Reading the interface of a minibinder against a SiaC family protein

The starting design is a helical minibinder of 90 residues, modelled against a SiaC family regulatory phosphoprotein domain-containing protein from Microscilla. All structures and binding outcomes here come from computation, not measurement.

Target sequence: MQNLIIYPQKDTPFVSFNATNHTLEISGESYHEHHEEFYRRVLDWLQQYVEEVQNDVTFIFRMTYFNTRTRFAFLEILQTLERLHANKGLLKQVIWYYDDDELEESGEFYQDQFIQLPFVLFEYPRGVHSFGLNS

Starting binder sequence: MDLTPEEQREHDAIMRPILIPQRAEAYRQYQELSARLSPGSRADLSEEFMEAYDRALTTDSVNELKLAVIVMFQLLYVFSKRLERELAAQ

The binder sits on a mostly helical surface, using its second and third helices. From helix 2, E48 hydrogen-bonds to target T68, E51 forms a salt bridge with target R69, and A52 and R55 rest against target F72. Helix 3 lays L67, A68, I70 and V71 over a patch that includes target F72, L75 and F109. Farther along, binder Q74 meets target R71, F109 and Y110, and binder K81, R82 and R85 face target E102 and E105.

Each mutant carries one substitution in the binder and is compared with the template, the best design so far.

What does Q74P do in helix 3?

Result: Predicted affinity falls sharply. The glutamine lies against target R71, F109 and Y110, whereas the proline mutant has no reliable pose. Proline lacks a backbone amide hydrogen, so it probably disturbs the helix as well as removing these contacts.

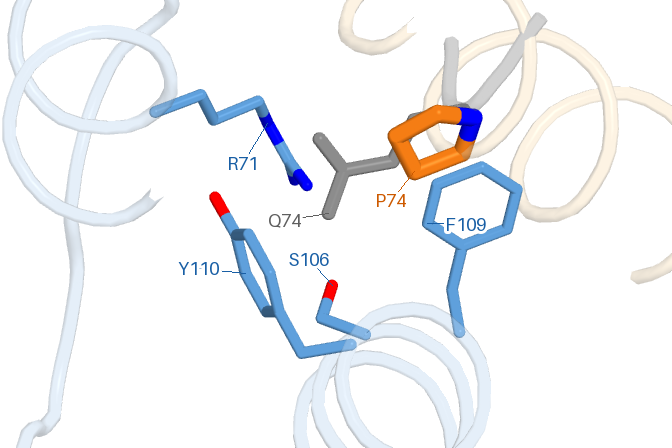
Q74P beside target R71, S106, F109 and Y110, with the old side chain gray, the new one orange and target residues blue. The close-ups each come from a single predicted structure, whose polar contacts are dashed; the text goes by what most predictions agree on, which may be fewer bonds.

How does the charge reversal E48R fare in helix 2?

Result: The mutant is far less likely to bind, by the model, and cannot be placed with confidence. The glutamate hydrogen-bonds to target T68. Arginine is longer and donates hydrogen bonds where glutamate accepts them, a likely mismatch.

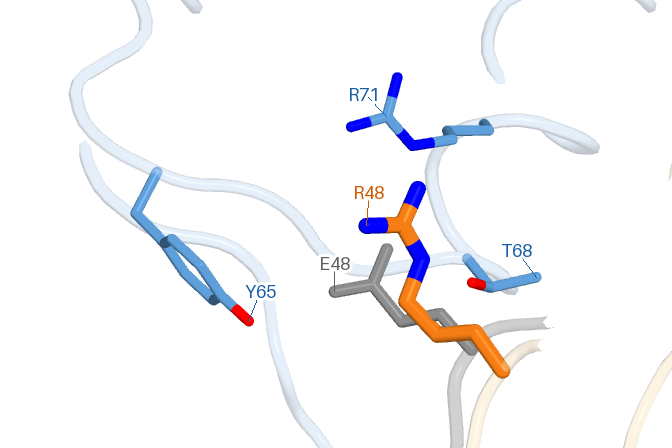
E48R laid onto the template's pose, with target Y65, T68 and R71.

What follows from A52K, one turn along?

Result: It is predicted to be very harmful. Alanine sits against target F72, and with lysine no convincing complex emerges. A long, charged side chain may not fit so close to the ring.

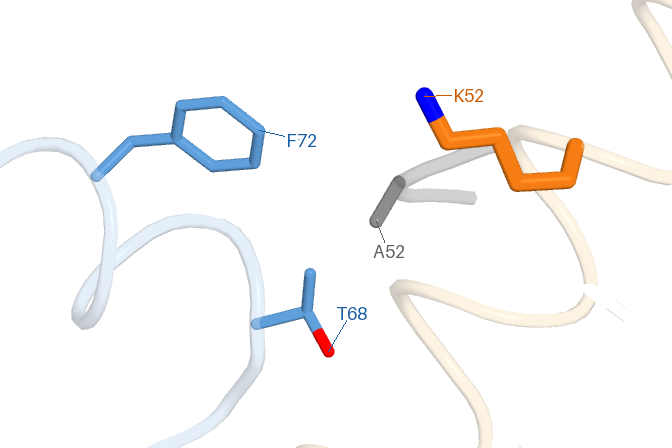
A52K laid onto the template's pose, with target T68 and F72.

What is the effect of E51W in the same helix?

Result: Predicted affinity drops steeply, and the pose becomes uncertain. The glutamate touches target T68 and pairs with target R69. Tryptophan adds bulk and cannot form that salt bridge, and either could be responsible.

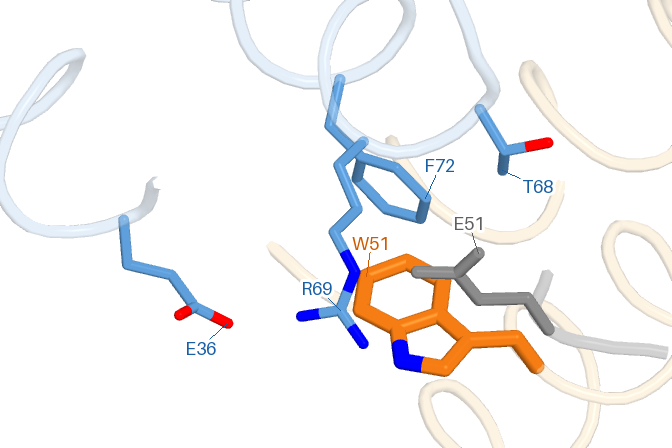
E51W with target E36, T68, R69 and F72.

How about R82E, late in helix 3?

Result: By the model, binding becomes much less likely. The arginine forms a salt bridge with target E102, while the mutant finds no dependable position. Putting an acid opposite an acid plausibly turns attraction into repulsion.

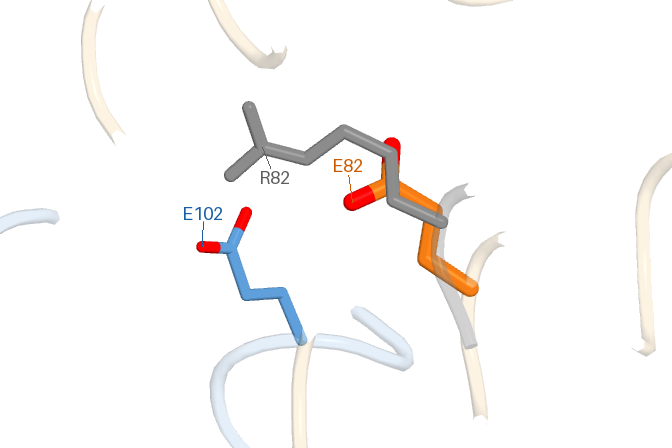
R82E with target E102.

What happens with P21A in helix 1?

Result: Predicted affinity rises greatly. Neither proline nor alanine touches the target steadily here. Elsewhere, binder R42 gains a salt bridge with target E29 and rests on target Y31 and Y65, while binder Q74 stops packing against target Y110. Alanine suits a helix better than proline, so the benefit may come indirectly through the binder's fold. P21A joins the template.

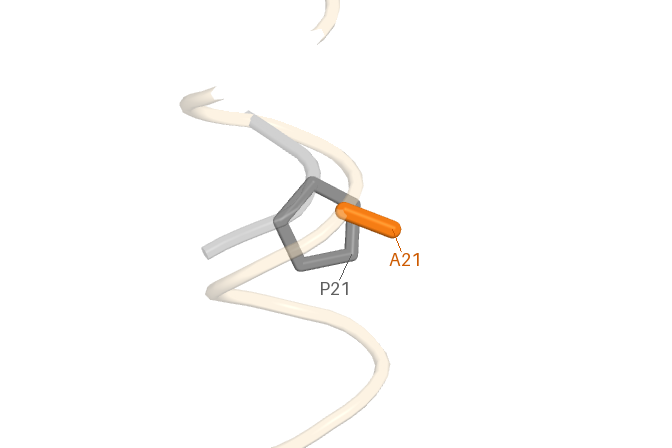
P21A, with the old binder laid onto the new pose and no target residue close enough to draw.

On this template, what does E51S do?

Result: It is predicted to be strongly harmful. The salt bridge to target R69 disappears, and serine only grazes target T68. Binder E64 also comes near the like-charged target E76. Since both a large and a small neutral residue fare badly at 51, the negative charge probably matters.

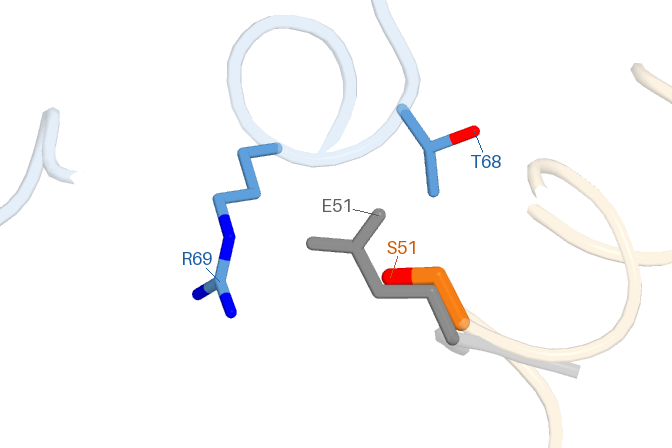
E51S with target T68 and R69.

What comes of R55I in helix 2?

Result: The mutant is much less likely to bind, by the model. Isoleucine keeps the arginine's contact with target F72 and adds one with target R69, so the local contacts do not explain the loss. Elsewhere, binder R42 leaves target Y31 and Y65.

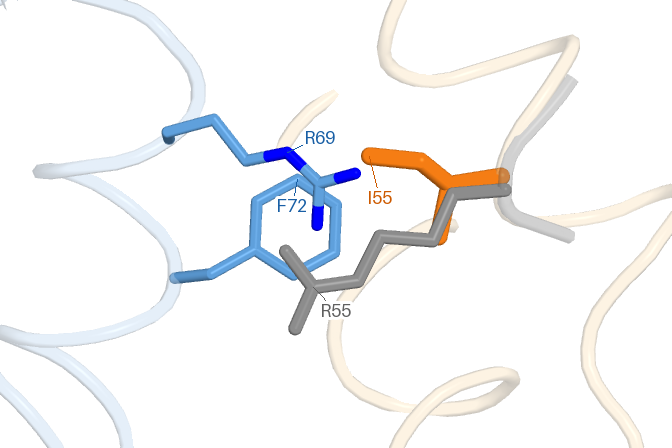
R55I with target R69 and F72.

How does Q74P behave alongside P21A?

Result: Predicted affinity again falls a long way. Here the glutamine hydrogen-bonds to target Y110 and lies against target R71 and F109. Proline can offer no such bond, and the model once more fails to settle on a pose.

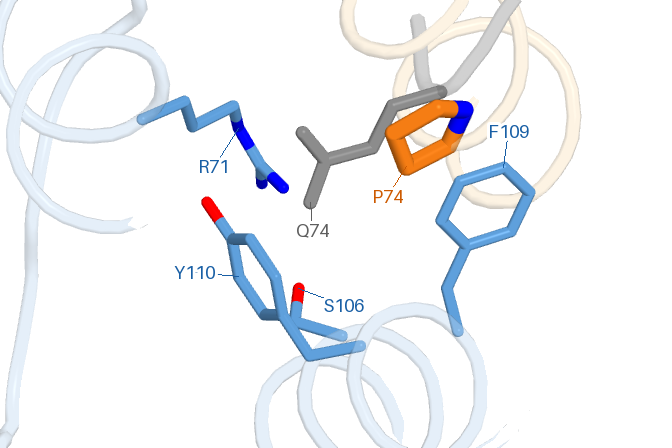
Q74P on the P21A template, with target R71, S106, F109 and Y110.

And R55L?

Result: Leucine is predicted to be very harmful. The arginine rests on target F72, but this mutant has no trustworthy placement. With the isoleucine result, this suggests that arginine's reach or charge supplies something a branched hydrocarbon does not.

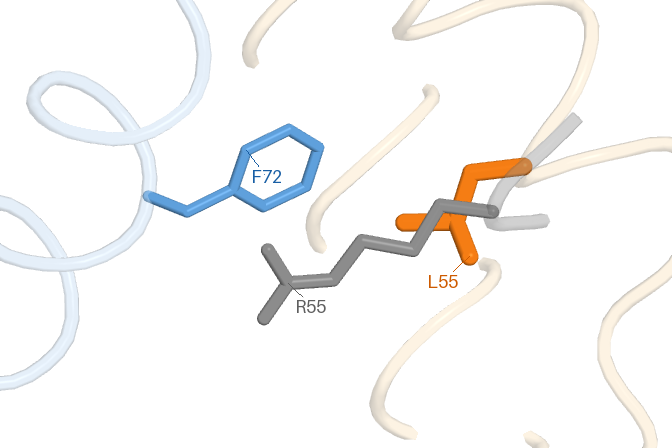
R55L with target F72.

What does L75F do in the binder's third helix?

Result: Binding is far less likely, by the model, and the complex is poorly defined. The leucine lies along target R71. Phenylalanine is also hydrophobic, but its larger, rigid ring may crowd that space.

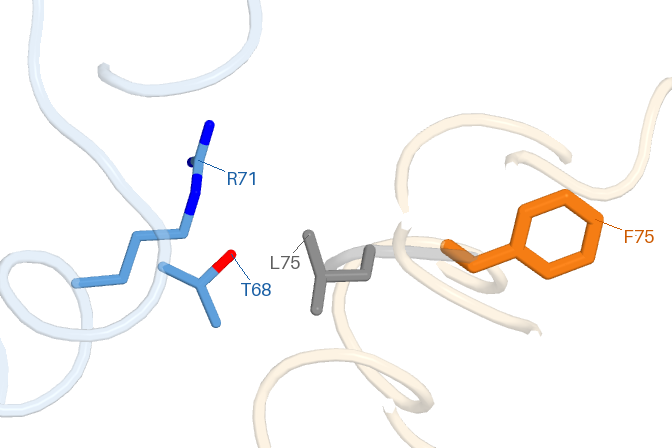
Binder L75F with target T68 and R71.

What about R42E in helix 2?

Result: Predicted affinity falls heavily. The arginine pairs with target E29 and touches target Y31 and Y65, whereas glutamate makes no lasting contact. Repulsion from target E29 is a possible cause.

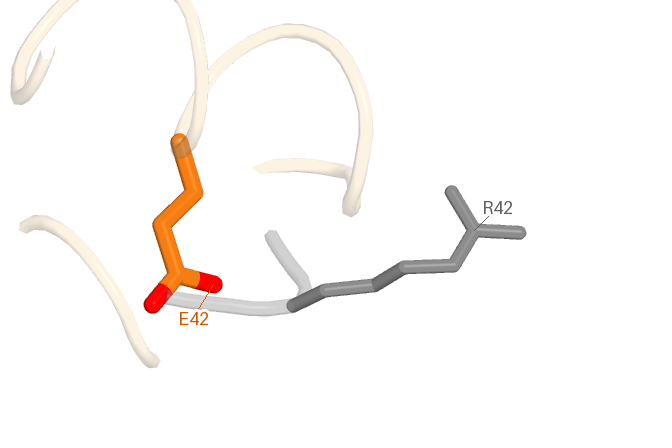
R42E, with the old binder laid onto the new pose and no target residue close enough to draw.

How does E48M compare with the template?

Result: It is predicted to do substantial harm. On this template the glutamate has a salt bridge with target R71 as well as its hydrogen bonds to target T68. Methionine keeps only the bond made by the binder's backbone, which points to the carboxylate as the useful part.

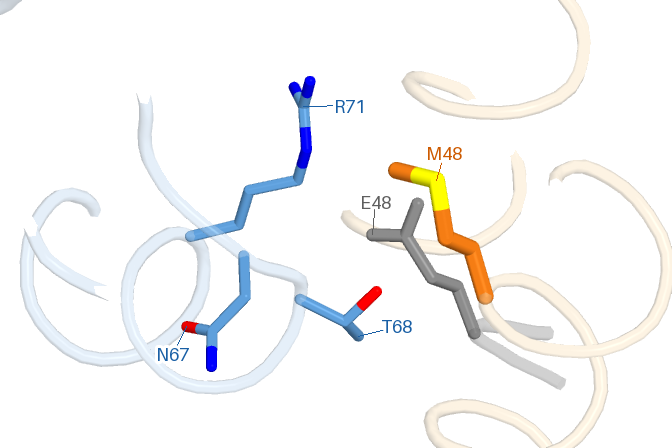
E48M with target N67, T68 and R71.

What is the outcome of Q74R?

Result: This mutant is far less likely to bind, by the model, which gives it no firm pose. Arginine replaces the neutral amide that bonds to target Y110 with a longer, positive group beside target R71. Crowding and repulsion are both plausible.

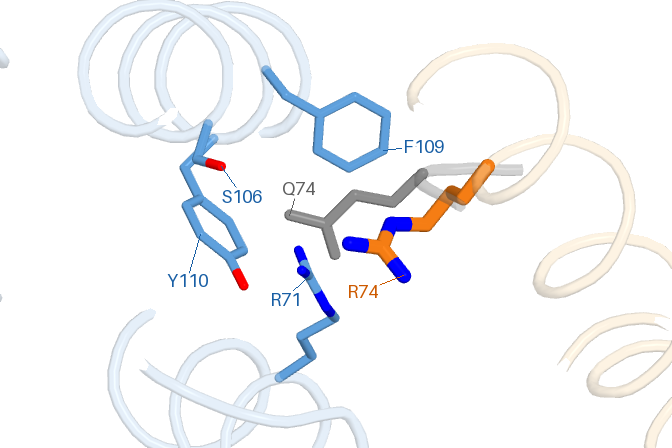
Q74R laid onto the template's pose, with target R71, S106, F109 and Y110.

What does R85N do near the end of helix 3?

Result: Predicted affinity falls steeply, and the binder's position is left in doubt. The arginine forms salt bridges with target E102 and E105. Short, neutral asparagine presumably lacks both the reach and the charge to replace it.

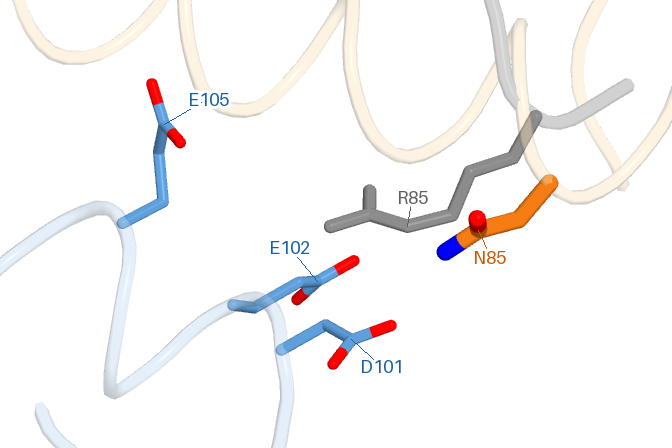
R85N with target D101, E102 and E105.

How does K81H fare, one turn earlier?

Result: It is predicted to be highly harmful. Histidine touches target E105 just as lysine does, so that contact does not account for the difference. Histidine is mostly uncharged at neutral pH and may complement this acidic surface less well.

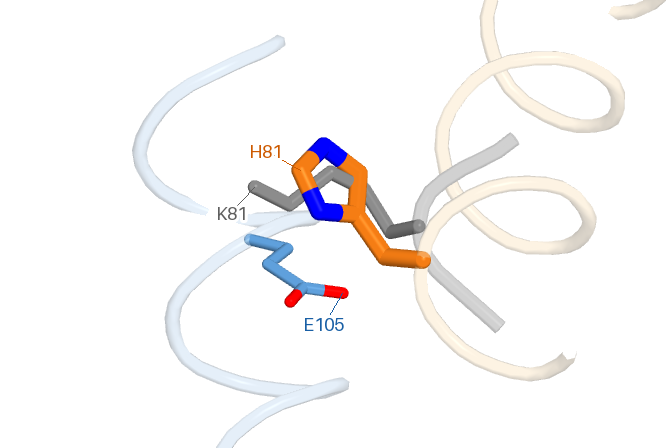
K81H with target E105.

What happens when E48D shortens the acid by one carbon?

Result: By the model, the mutant is much less likely to bind. Aspartate still hydrogen-bonds to target T68, but the binder's backbone bond to that residue and the salt bridge with target R71 are gone. Given the arginine and methionine results, position 48 appears to need both glutamate's charge and its length.

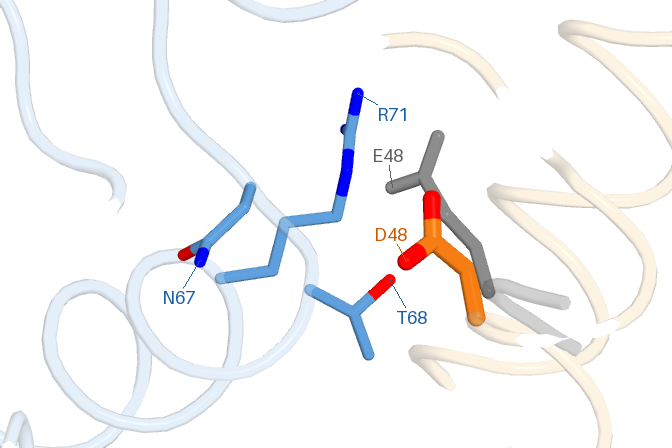
E48D with target N67, T68 and R71.

What does K66Y do early in helix 3?

Result: Predicted affinity rises markedly. Lysine has no steady partner, whereas tyrosine hydrogen-bonds to target Q113. Binder Q74 gains hydrogen bonds to target R71 and the backbone of target S106, and binder E48 now touches target N67. Binder R42 loses its contacts with target E29, Y31 and Y65, so these seem dispensable. The tyrosine may help seat helix 3, and K66Y joins P21A in the template.

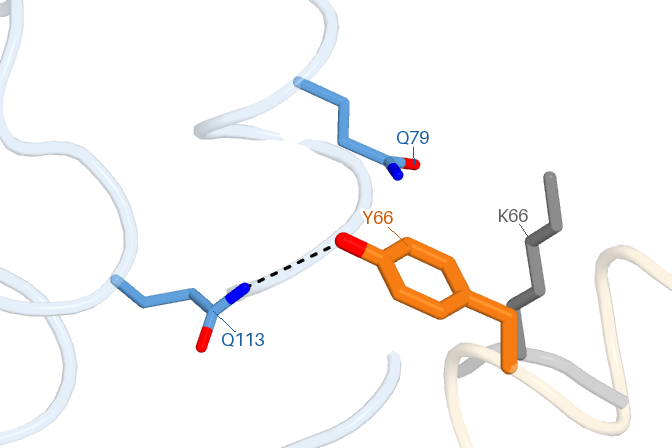
K66Y with target Q79 and Q113.

What is the effect of L67Q, next door?

Result: It is predicted to be harmless, with about the same chance of binding. Glutamine keeps the leucine's contacts with target F72 and L75 and adds hydrogen bonds to target E76 and Q79. However, the bonds from binder Y66 to target Q113 and from binder Q74 to target Y110 are lost, which may offset the gain. The template keeps leucine.

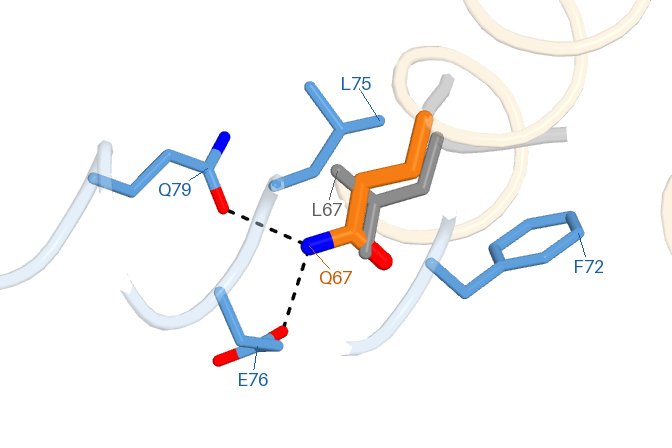
L67Q with target F72, L75, E76 and Q79.

The best design overall carries P21A and K66Y. By the model, it is far more likely to bind than the starting design, and its interface is predicted with confidence.

Final binder sequence: MDLTPEEQREHDAIMRPILIAQRAEAYRQYQELSARLSPGSRADLSEEFMEAYDRALTTDSVNELYLAVIVMFQLLYVFSKRLERELAAQ

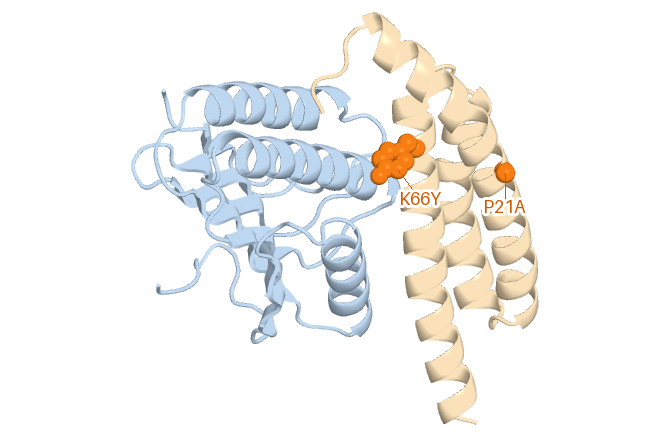
The final complex, with the target pale blue, the binder pale orange and the side chains that differ from the start as orange spheres.

Against this target, the predictions favor acids on helix 2, a close-fitting middle and a basic end to helix 3. Binder E48 and E51 suit target T68 and R69. Around target F72, they favor small A52 and long R55, with binder L67, A68 and V71 completing the cover, although position 67 also accepts glutamine. Binder Y66 supplies a hydrogen bond to target Q113. Binder Q74 places a neutral amide among target R71, S106 and Y110, and binder L75 fits along target R71. Binder K81, R82 and R85 bring positive charge to target D101, E102 and E105.

The predictions argue against proline at binder positions 21 and 74, extra bulk at 52 or 75, branched hydrocarbons at 55, arginine at 74 and an acid at 42. They also disfavor shortening the glutamate at 48, or removing or reversing the charges at 48, 51, 81, 82 and 85.